# Fitting a nanobody to a Brevundimonas DUF559 protein

A protein surface that mixes greasy side chains with charges of both signs sets a binder two tasks: cover the nonpolar patch, and give nearby polar groups partners to make up for the water they lose. One such site, on a DUF559 domain-containing protein from Brevundimonas, was the target of a 113-residue nanobody. All structures and binding outcomes described here were computed rather than measured.

Target sequence: MPDGISYTRAKAMRRVMTPPEARLWACLRGSRFRNLKYRRQHPVGPYILDFYCAAARLGVEIDGMGHASDEQAAHDRRRTAWLGGQGIKVIRLRAEDVRTELDGVLTFIGEAVRARLRD

Starting nanobody: DVQLQASGGGSVQAGGSLRLSCVASQNDFDIDLYGWYRQVPGSQRERVALISRSGTQIAGSVEGRFTISRDNAKNSIYLQMNNLKPEDSAVYYCRAWPNGQYWGQGTQVTVSS

Predicted complex (target, then binder):
Amino acid sequence: MPDGISYTRAKAMRRVMTPPEARLWACLRGSRFRNLKYRRQHPVGPYILDFYCAAARLGVEIDGMGHASDEQAAHDRRRTAWLGGQGIKVIRLRAEDVRTELDGVLTFIGEAVRARLRD
Amino acid sequence: DVQLQASGGGSVQAGGSLRLSCVASQNDFDIDLYGWYRQVPGSQRERVALISRSGTQIAGSVEGRFTISRDNAKNSIYLQMNNLKPEDSAVYYCRAWPNGQYWGQGTQVTVSS
Repeated sequence: MPDGISYTRAKAMRRVMTPPEARLWACLRGSRFRNLKYRRQHPVGPYILDFYCAAARLGVEIDGMGHASDEQAAHDRRRTAWLGGQGIKVIRLRAEDVRTELDGVLTFIGEAVRARLRD
Repeated sequence: DVQLQASGGGSVQAGGSLRLSCVASQNDFDIDLYGWYRQVPGSQRERVALISRSGTQIAGSVEGRFTISRDNAKNSIYLQMNNLKPEDSAVYYCRAWPNGQYWGQGTQVTVSS
């Protein structure tokens, strides 16, 4: 890991991307996916979203492989509830799906966006 | 999580047809993408078809032979498999994206020559 400046700046402004995050970002950046803009590491209140589409008020997150503890699960529920109160839908994708089923991941993101934009 | 039940498998001779069904146990209207997958023991699971409100996607290996459809009134997704070949023999699974974290029990399809 690069020394503290890189890590601190990534945590303060944005994180260094994991391989599945980088793979998905390559498809989303520059409004490449269905002509909608996504932002990386988007701060909302006390939380940071992996990817965020403002037009659809949609957060997209990639879950790691680890098994969530009860405390982690409770934190995730509080986070989702708080974001929902702000009108932000969050979808969570498995890192494995991004690695092995990227077309399905993109299809799902597109469907989530479409559902948000209908209203 | 959405619970999914796949059914309709069985034994059929090559060239035959089967129709698989997948029923979602709960009405989670946020889920709008479904898929059919198959797995032969010892191999990676292969995606066969996807269906959403925007349309369908069919894997090249079964294009022209398999069709995916849905019936929203029954919370059901179907896979029509025509002109079956021995290489289509597998356990077939359905999945709802992304909340279907469990594949559920599959349904066995066996195609004999």

Numbering runs sequentially along each chain and follows no antibody scheme. In the starting model, the nanobody lay against a target helix bearing Thr107, Phe108, Glu111 and Arg114, and also reached the target's Lys89, Arg94, Asp97 and Glu101. Each round made replacements in the parent sequence, the best design up to that point, and was compared with it.

## Round 1: R53Y + S54N

With R53Y + S54N, the design ranked far lower. In the binder's CDR2, Arg53 had rested against the target's Arg114 despite their like charges, while Ser54 hydrogen-bonded to the target's Glu111. Tyrosine removed the repulsion, but the variant could not be placed reliably on the target. The longer asparagine may have spoiled the hydrogen bond, though either replacement could have been responsible.

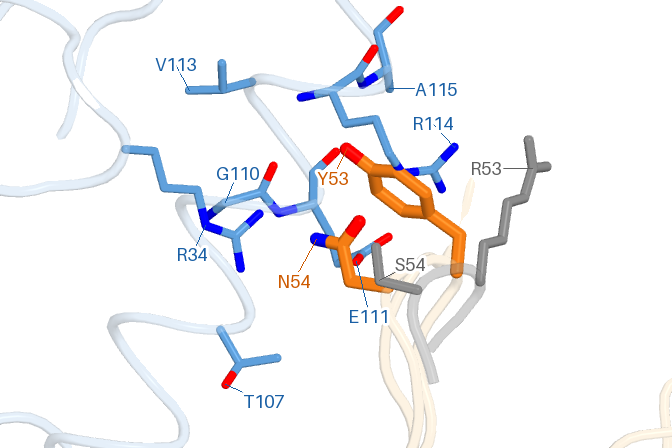
R53Y + S54N overlaid on the parent's pose near target Glu111 and Arg114, with old side chains gray, new ones orange and target residues blue. In every panel, a dashed line is a polar contact in that particular model; a bond that most other predictions lack is treated as absent in the text.

## Round 2: D32N + W97E

Computed binding fell sharply with D32N + W97E, and no dependable pose emerged. The binder's Asp32, in CDR1, had made no lasting contact. Its Trp97, in CDR3, had covered the target's Gly104, Val105 and Phe108 and touched Asp97 and Glu101. Trading that broad ring for a negative charge beside acidic residues was the likelier cause.

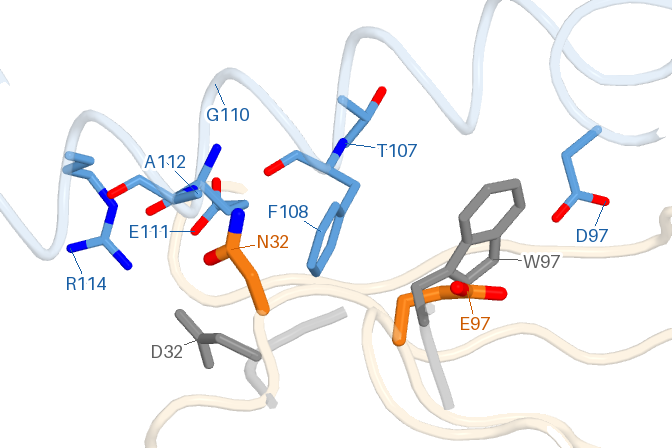
D32N + W97E overlaid on the parent's pose, with target Asp97, Phe108 and Glu111.

## Round 3: D32R + R53L

The D32R + R53L variant ranked lower. It reversed the charge at binder position 32 and set a neutral leucine where Arg53 had faced the target's Arg114. The binding mode became uncertain, so removing that like-charge pairing was not enough to improve this variant.

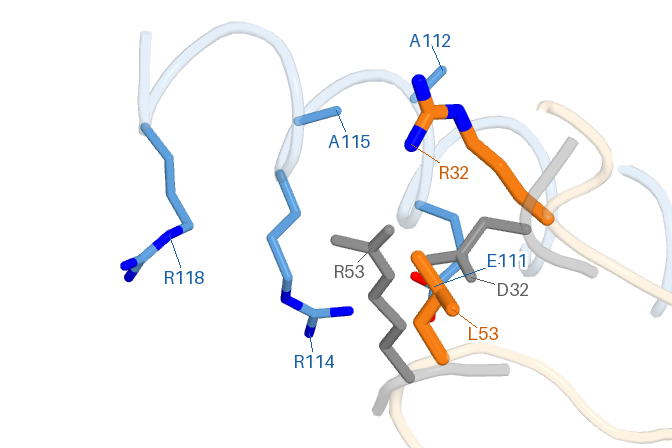
D32R + R53L with target Glu111, Arg114 and Arg118.

## Round 4: L33P + R53S

L33P + R53S lowered computed binding. The binder's Leu33, in CDR1, had nestled against the target's Thr107 and Phe108. Proline has less reach and constrains the backbone, while serine at position 53 is much shorter than arginine. Lost packing at either place might explain why the model found no settled pose.

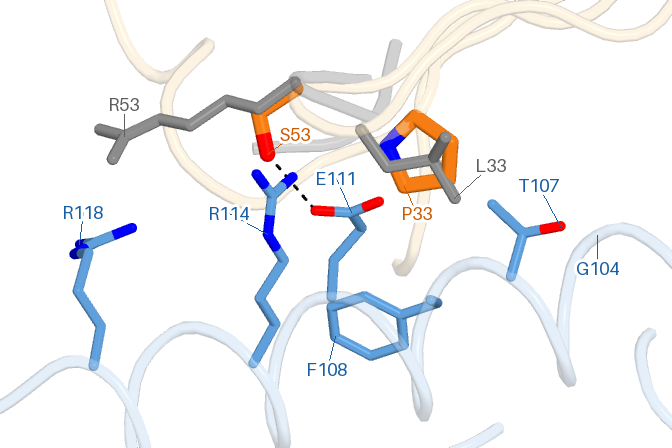
L33P + R53S with target Thr107, Phe108 and Arg114.

## Round 5: S52K + S54H

The pair S52K + S54H ranked far lower. Both binder serines had hydrogen-bonded to the target's Glu111. Lysine might seem a natural partner for glutamate, but the complex could no longer be modelled with confidence. Short hydroxyl side chains probably suited this close approach better than larger ones.

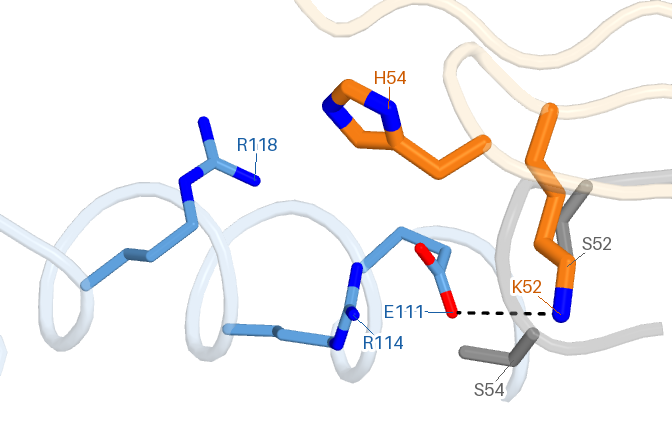
S52K + S54H with target Glu111, Arg114 and Arg118.

## Round 6: Q57K + N99D

Computed binding went up with Q57K + N99D, and this became the parent sequence. In the binder's CDR2, Lys57 kept the hydrogen bond that glutamine had made to the target's Thr107. Position 99, in CDR3, had no consistent contact before or after. The contacts therefore did not explain the gain, and neither replacement could be credited alone.

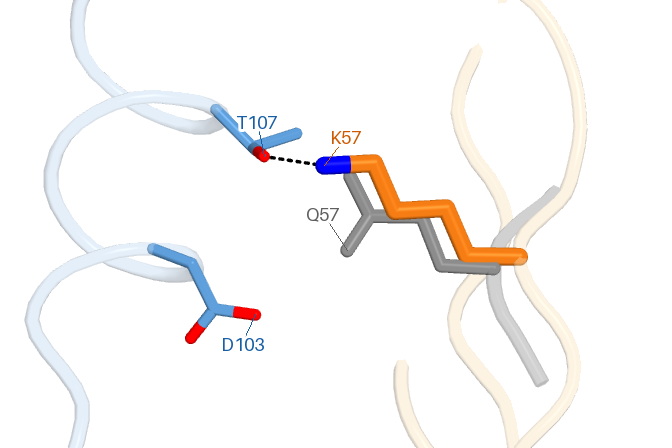
Q57K with target Asp103 and Thr107.

## Round 7: S54K + P98E

S54K + P98E ranked far below the new parent sequence. The binder gave up the Ser54 hydroxyl that bonded to the target's Glu111 and the Pro98 ring that leaned on its Phe108. No reliable pose remained. Lysine may have been too long, or been repelled by the target's Arg114, and glutamate is a poor cover for an aromatic ring.

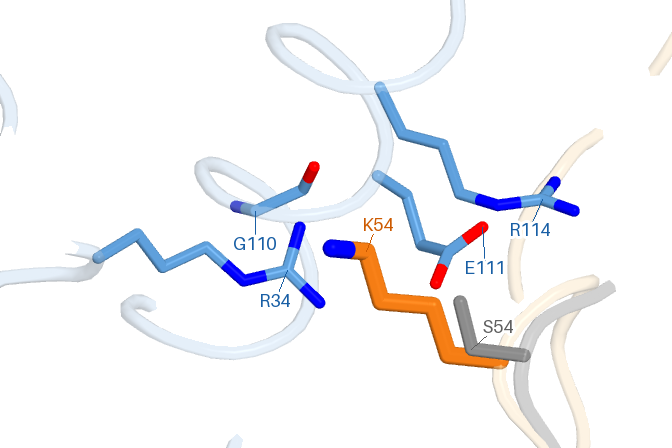
S54K overlaid on the parent's pose, with target Glu111 and Arg114.

## Round 8: S54T + R95G

After S54T + R95G, computed binding dropped steeply. The binder's Arg95, in CDR3, had formed salt bridges with the target's Asp97 and Glu101. Glycine can make neither, whereas threonine at position 54 at least retained a hydroxyl. That made the missing arginine the stronger suspect for the loss of a defined pose.

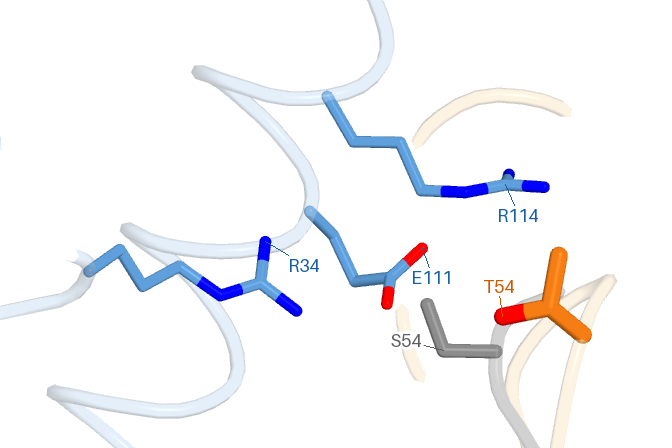
S54T overlaid on the parent's pose, with target Glu111 and Arg114.

## Round 9: D32H + P98K

The D32H + P98K design ranked higher and became the parent sequence. Where aspartate had held no steady contact, the binder's His32 hydrogen-bonded to the target's Lys89 and lay against Phe108, Glu111 and Ala112. A polar ring plausibly suited this border between charged and nonpolar surface. The binder's Lys98 only grazed the target's Ile91 and Phe108, a looser contact than proline's with Phe108.

The pose also shifted. The binder's Asp99 now made a backbone-to-backbone hydrogen bond with the target's Arg92, in a strand, and the binder's Gln101 bonded to the same residue's backbone. Losing proline may have freed CDR3 to meet the strand, but the two replacements were not tested separately.

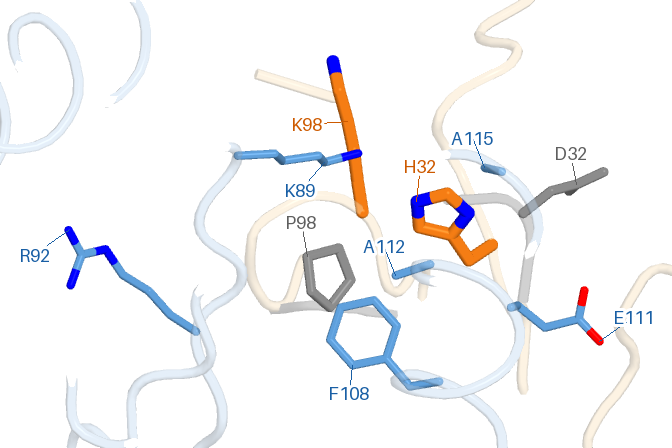
D32H + P98K with target Lys89, Arg92, Phe108, Glu111 and Ala112.

## Round 10: L33I + S54F

L33I + S54F sent computed binding far down, with no convincing pose. In the shifted parent, the binder's Ser54 had hydrogen-bonded to both Glu111 and Arg114 of the target, which a phenylalanine side chain cannot do. Isoleucine was the milder change, though it altered the shape presented to the target's Thr107 and Phe108.

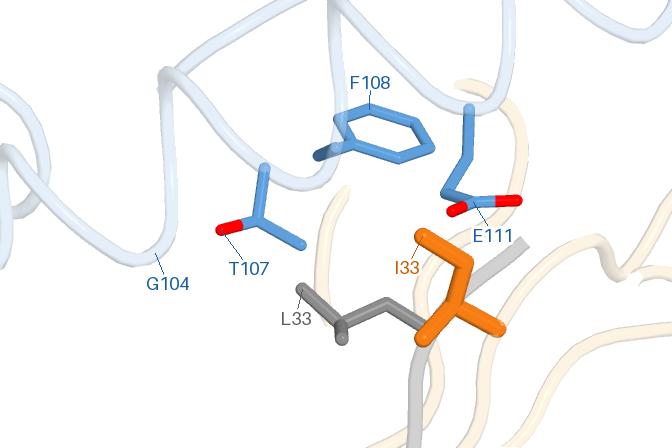
L33I with target Gly104, Thr107, Phe108 and Glu111.

## Round 11: S54T + G100T

With S54T + G100T the ranking was about level, and the parent sequence stayed. The binder's Thr54 kept a hydrogen bond to the target's Glu111 but merely packed against Arg114. Position 100 brushed the target's Arg92 as either glycine or threonine. Binder Trp97 lost its contact with target Gly104, and binder Gln101 its packing on target Arg94. Threonine's tolerance here pointed further toward R95G in round 8, although the parent sequences differed.

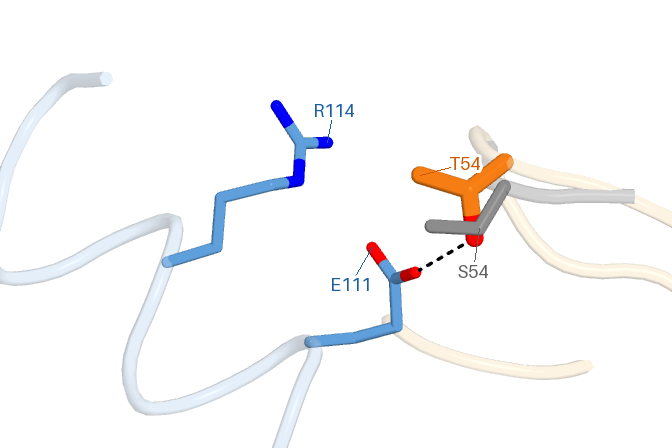
S54T with target Glu111 and Arg114.

## Round 12: D30R + L33I

D30R + L33I ranked far lower. In the binder's CDR1, Asp30 had lightly touched the target's Lys89, and arginine found no stable partner. Ile33 still packed against the target's Thr107 and Phe108 and added Glu111.

The binder's His32, however, lost its bond to Lys89 and its packing on Phe108 and Glu111. New contacts, binder Arg53 against Glu111 and a salt bridge from binder Asp99 to Lys89, did not compensate. Either the charge reversal or isoleucine's branched shape may have dislodged the histidine.

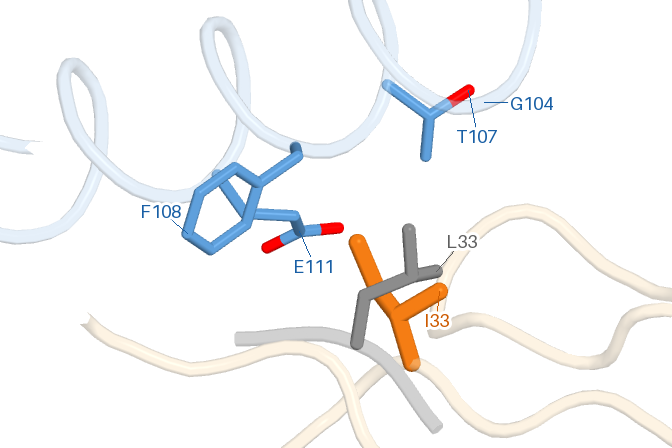
L33I with target Gly104, Thr107, Phe108 and Glu111.

## Round 13: K57Y + D99F

Computed binding went down a long way with K57Y + D99F. The binder's Lys57 had by now been only skimming the target's Asp103 and Thr107. In a different pose, Tyr57 lay among the target's Lys89, Ile91, Phe108, Ala112, Ala115 and Arg116, while Phe99 lacked the backbone bond to Arg92. An aromatic ring can find plenty to touch without improving the interface as a whole.

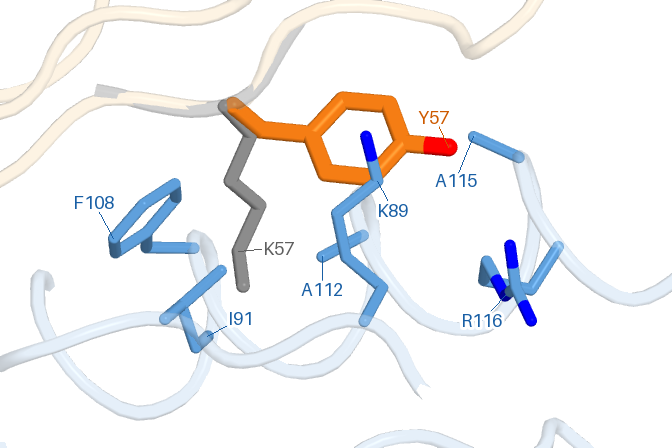
K57Y with the old binder overlaid on the new pose, among target Lys89, Ile91, Phe108 and Ala112.

## Round 14: L33N + D99W

The L33N + D99W variant ranked far lower and had no well-defined pose. Asparagine put a polar amide where the binder's Leu33 had covered the target's Thr107 and Phe108. Tryptophan retained the backbone atoms that had bonded to the target's Arg92, but its bulk may have disturbed the loop that positioned them.

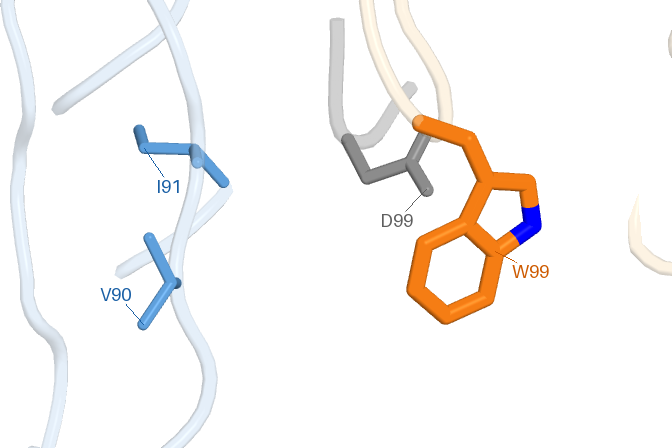
D99W overlaid on the parent's pose, with target Val90 and Ile91.

## Round 15: L50P + S54D

L50P + S54D caused a large fall in computed binding and left the placement unresolved. The binder's Leu50 had only glanced off the target's Glu101 and Gly104, but proline could have distorted the start of CDR2. Aspartate at position 54 replaced a hydrogen-bond donor with a charge likely to repel the target's Glu111.

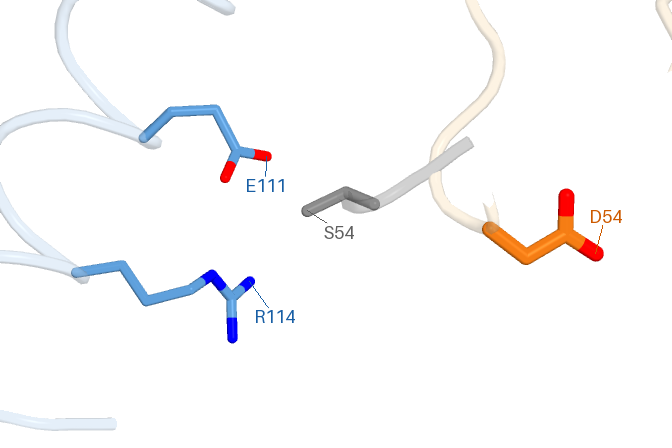
S54D overlaid on the parent's pose, with target Glu111 and Arg114.

## Round 16: K98L + Q101L

Introducing K98L + Q101L ranked the design far lower, with no trustworthy pose. Leucine at binder position 98 looked compatible with the target's Ile91 and Phe108. At position 101, however, it removed a glutamine that bonded to the target's Arg92 backbone and packed against Arg94. Losing that amide may have outweighed any nonpolar gain.

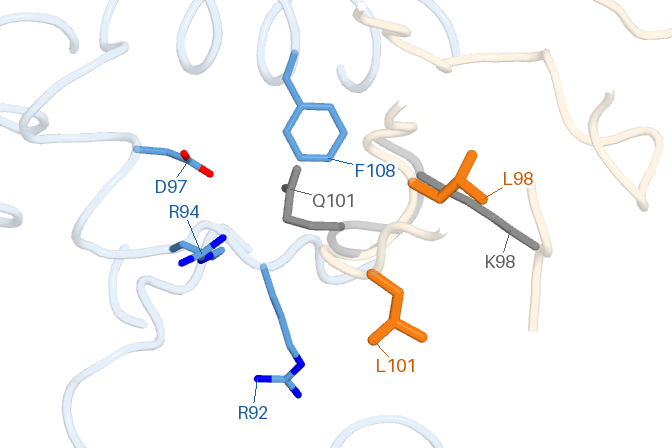
K98L + Q101L overlaid on the parent's pose, with target Arg92, Arg94 and Phe108.

## Round 17: W97T + D99V

Computed binding was much reduced by W97T + D99V, and the pose was again uncertain. Threonine was probably too small to replace the binder's Trp97 across the target's Glu101, Val105 and Phe108. Valine at position 99 may also have unsettled the backbone pairing with the target's Arg92.

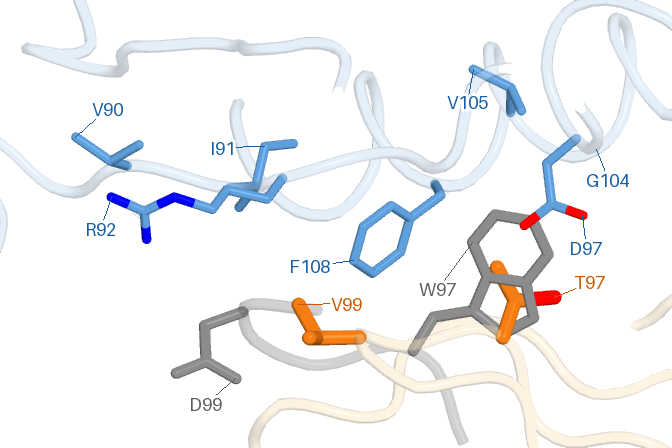
W97T + D99V with target Arg92, Gly104, Val105 and Phe108.

## The best design

The round 9 design, carrying D32H + Q57K + P98K + N99D, was the best overall. It ranked far higher than the starting nanobody, and its interface was predicted with confidence.

Final sequence: DVQLQASGGGSVQAGGSLRLSCVASQNDFDIHLYGWYRQVPGSQRERVALISRSGTKIAGSVEGRFTISRDNAKNSIYLQMNNLKPEDSAVYYCRAWKDGQYWGQGTQVTVSS

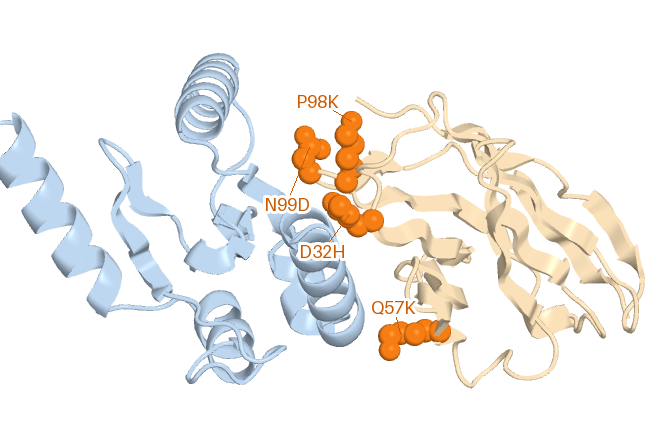
The final complex, with the target pale blue, the binder pale orange and side chains that differ from the start as orange spheres.

## What this target wants

The predictions favored a nonpolar core, with the binder's large aromatic Trp97 and aliphatic Leu33 covering the target helix around Phe108. At its edge, the binder's His32 combined packing with a hydrogen bond to the target's Lys89.

Around that core they favored well-matched polar groups. Small hydroxyl side chains at binder positions 52 and 54 met the target's Glu111, with threonine tolerated at 54 in one design. The binder's Arg95 paired with target Asp97 and Glu101, while framework Arg47 paired with target Glu101 and Asp103, and framework Tyr37 hydrogen-bonded to that same glutamate. The backbone of binder Asp99 and the amide of binder Gln101 held the target strand at Arg92.

Since replacements came in pairs, the cautions are inferences. The predictions disfavored variants that shrank Trp97, stripped Arg95, put bulk or charge at binder positions 52 and 54, introduced proline at 33 or 50, or made 99 or 101 hydrophobic.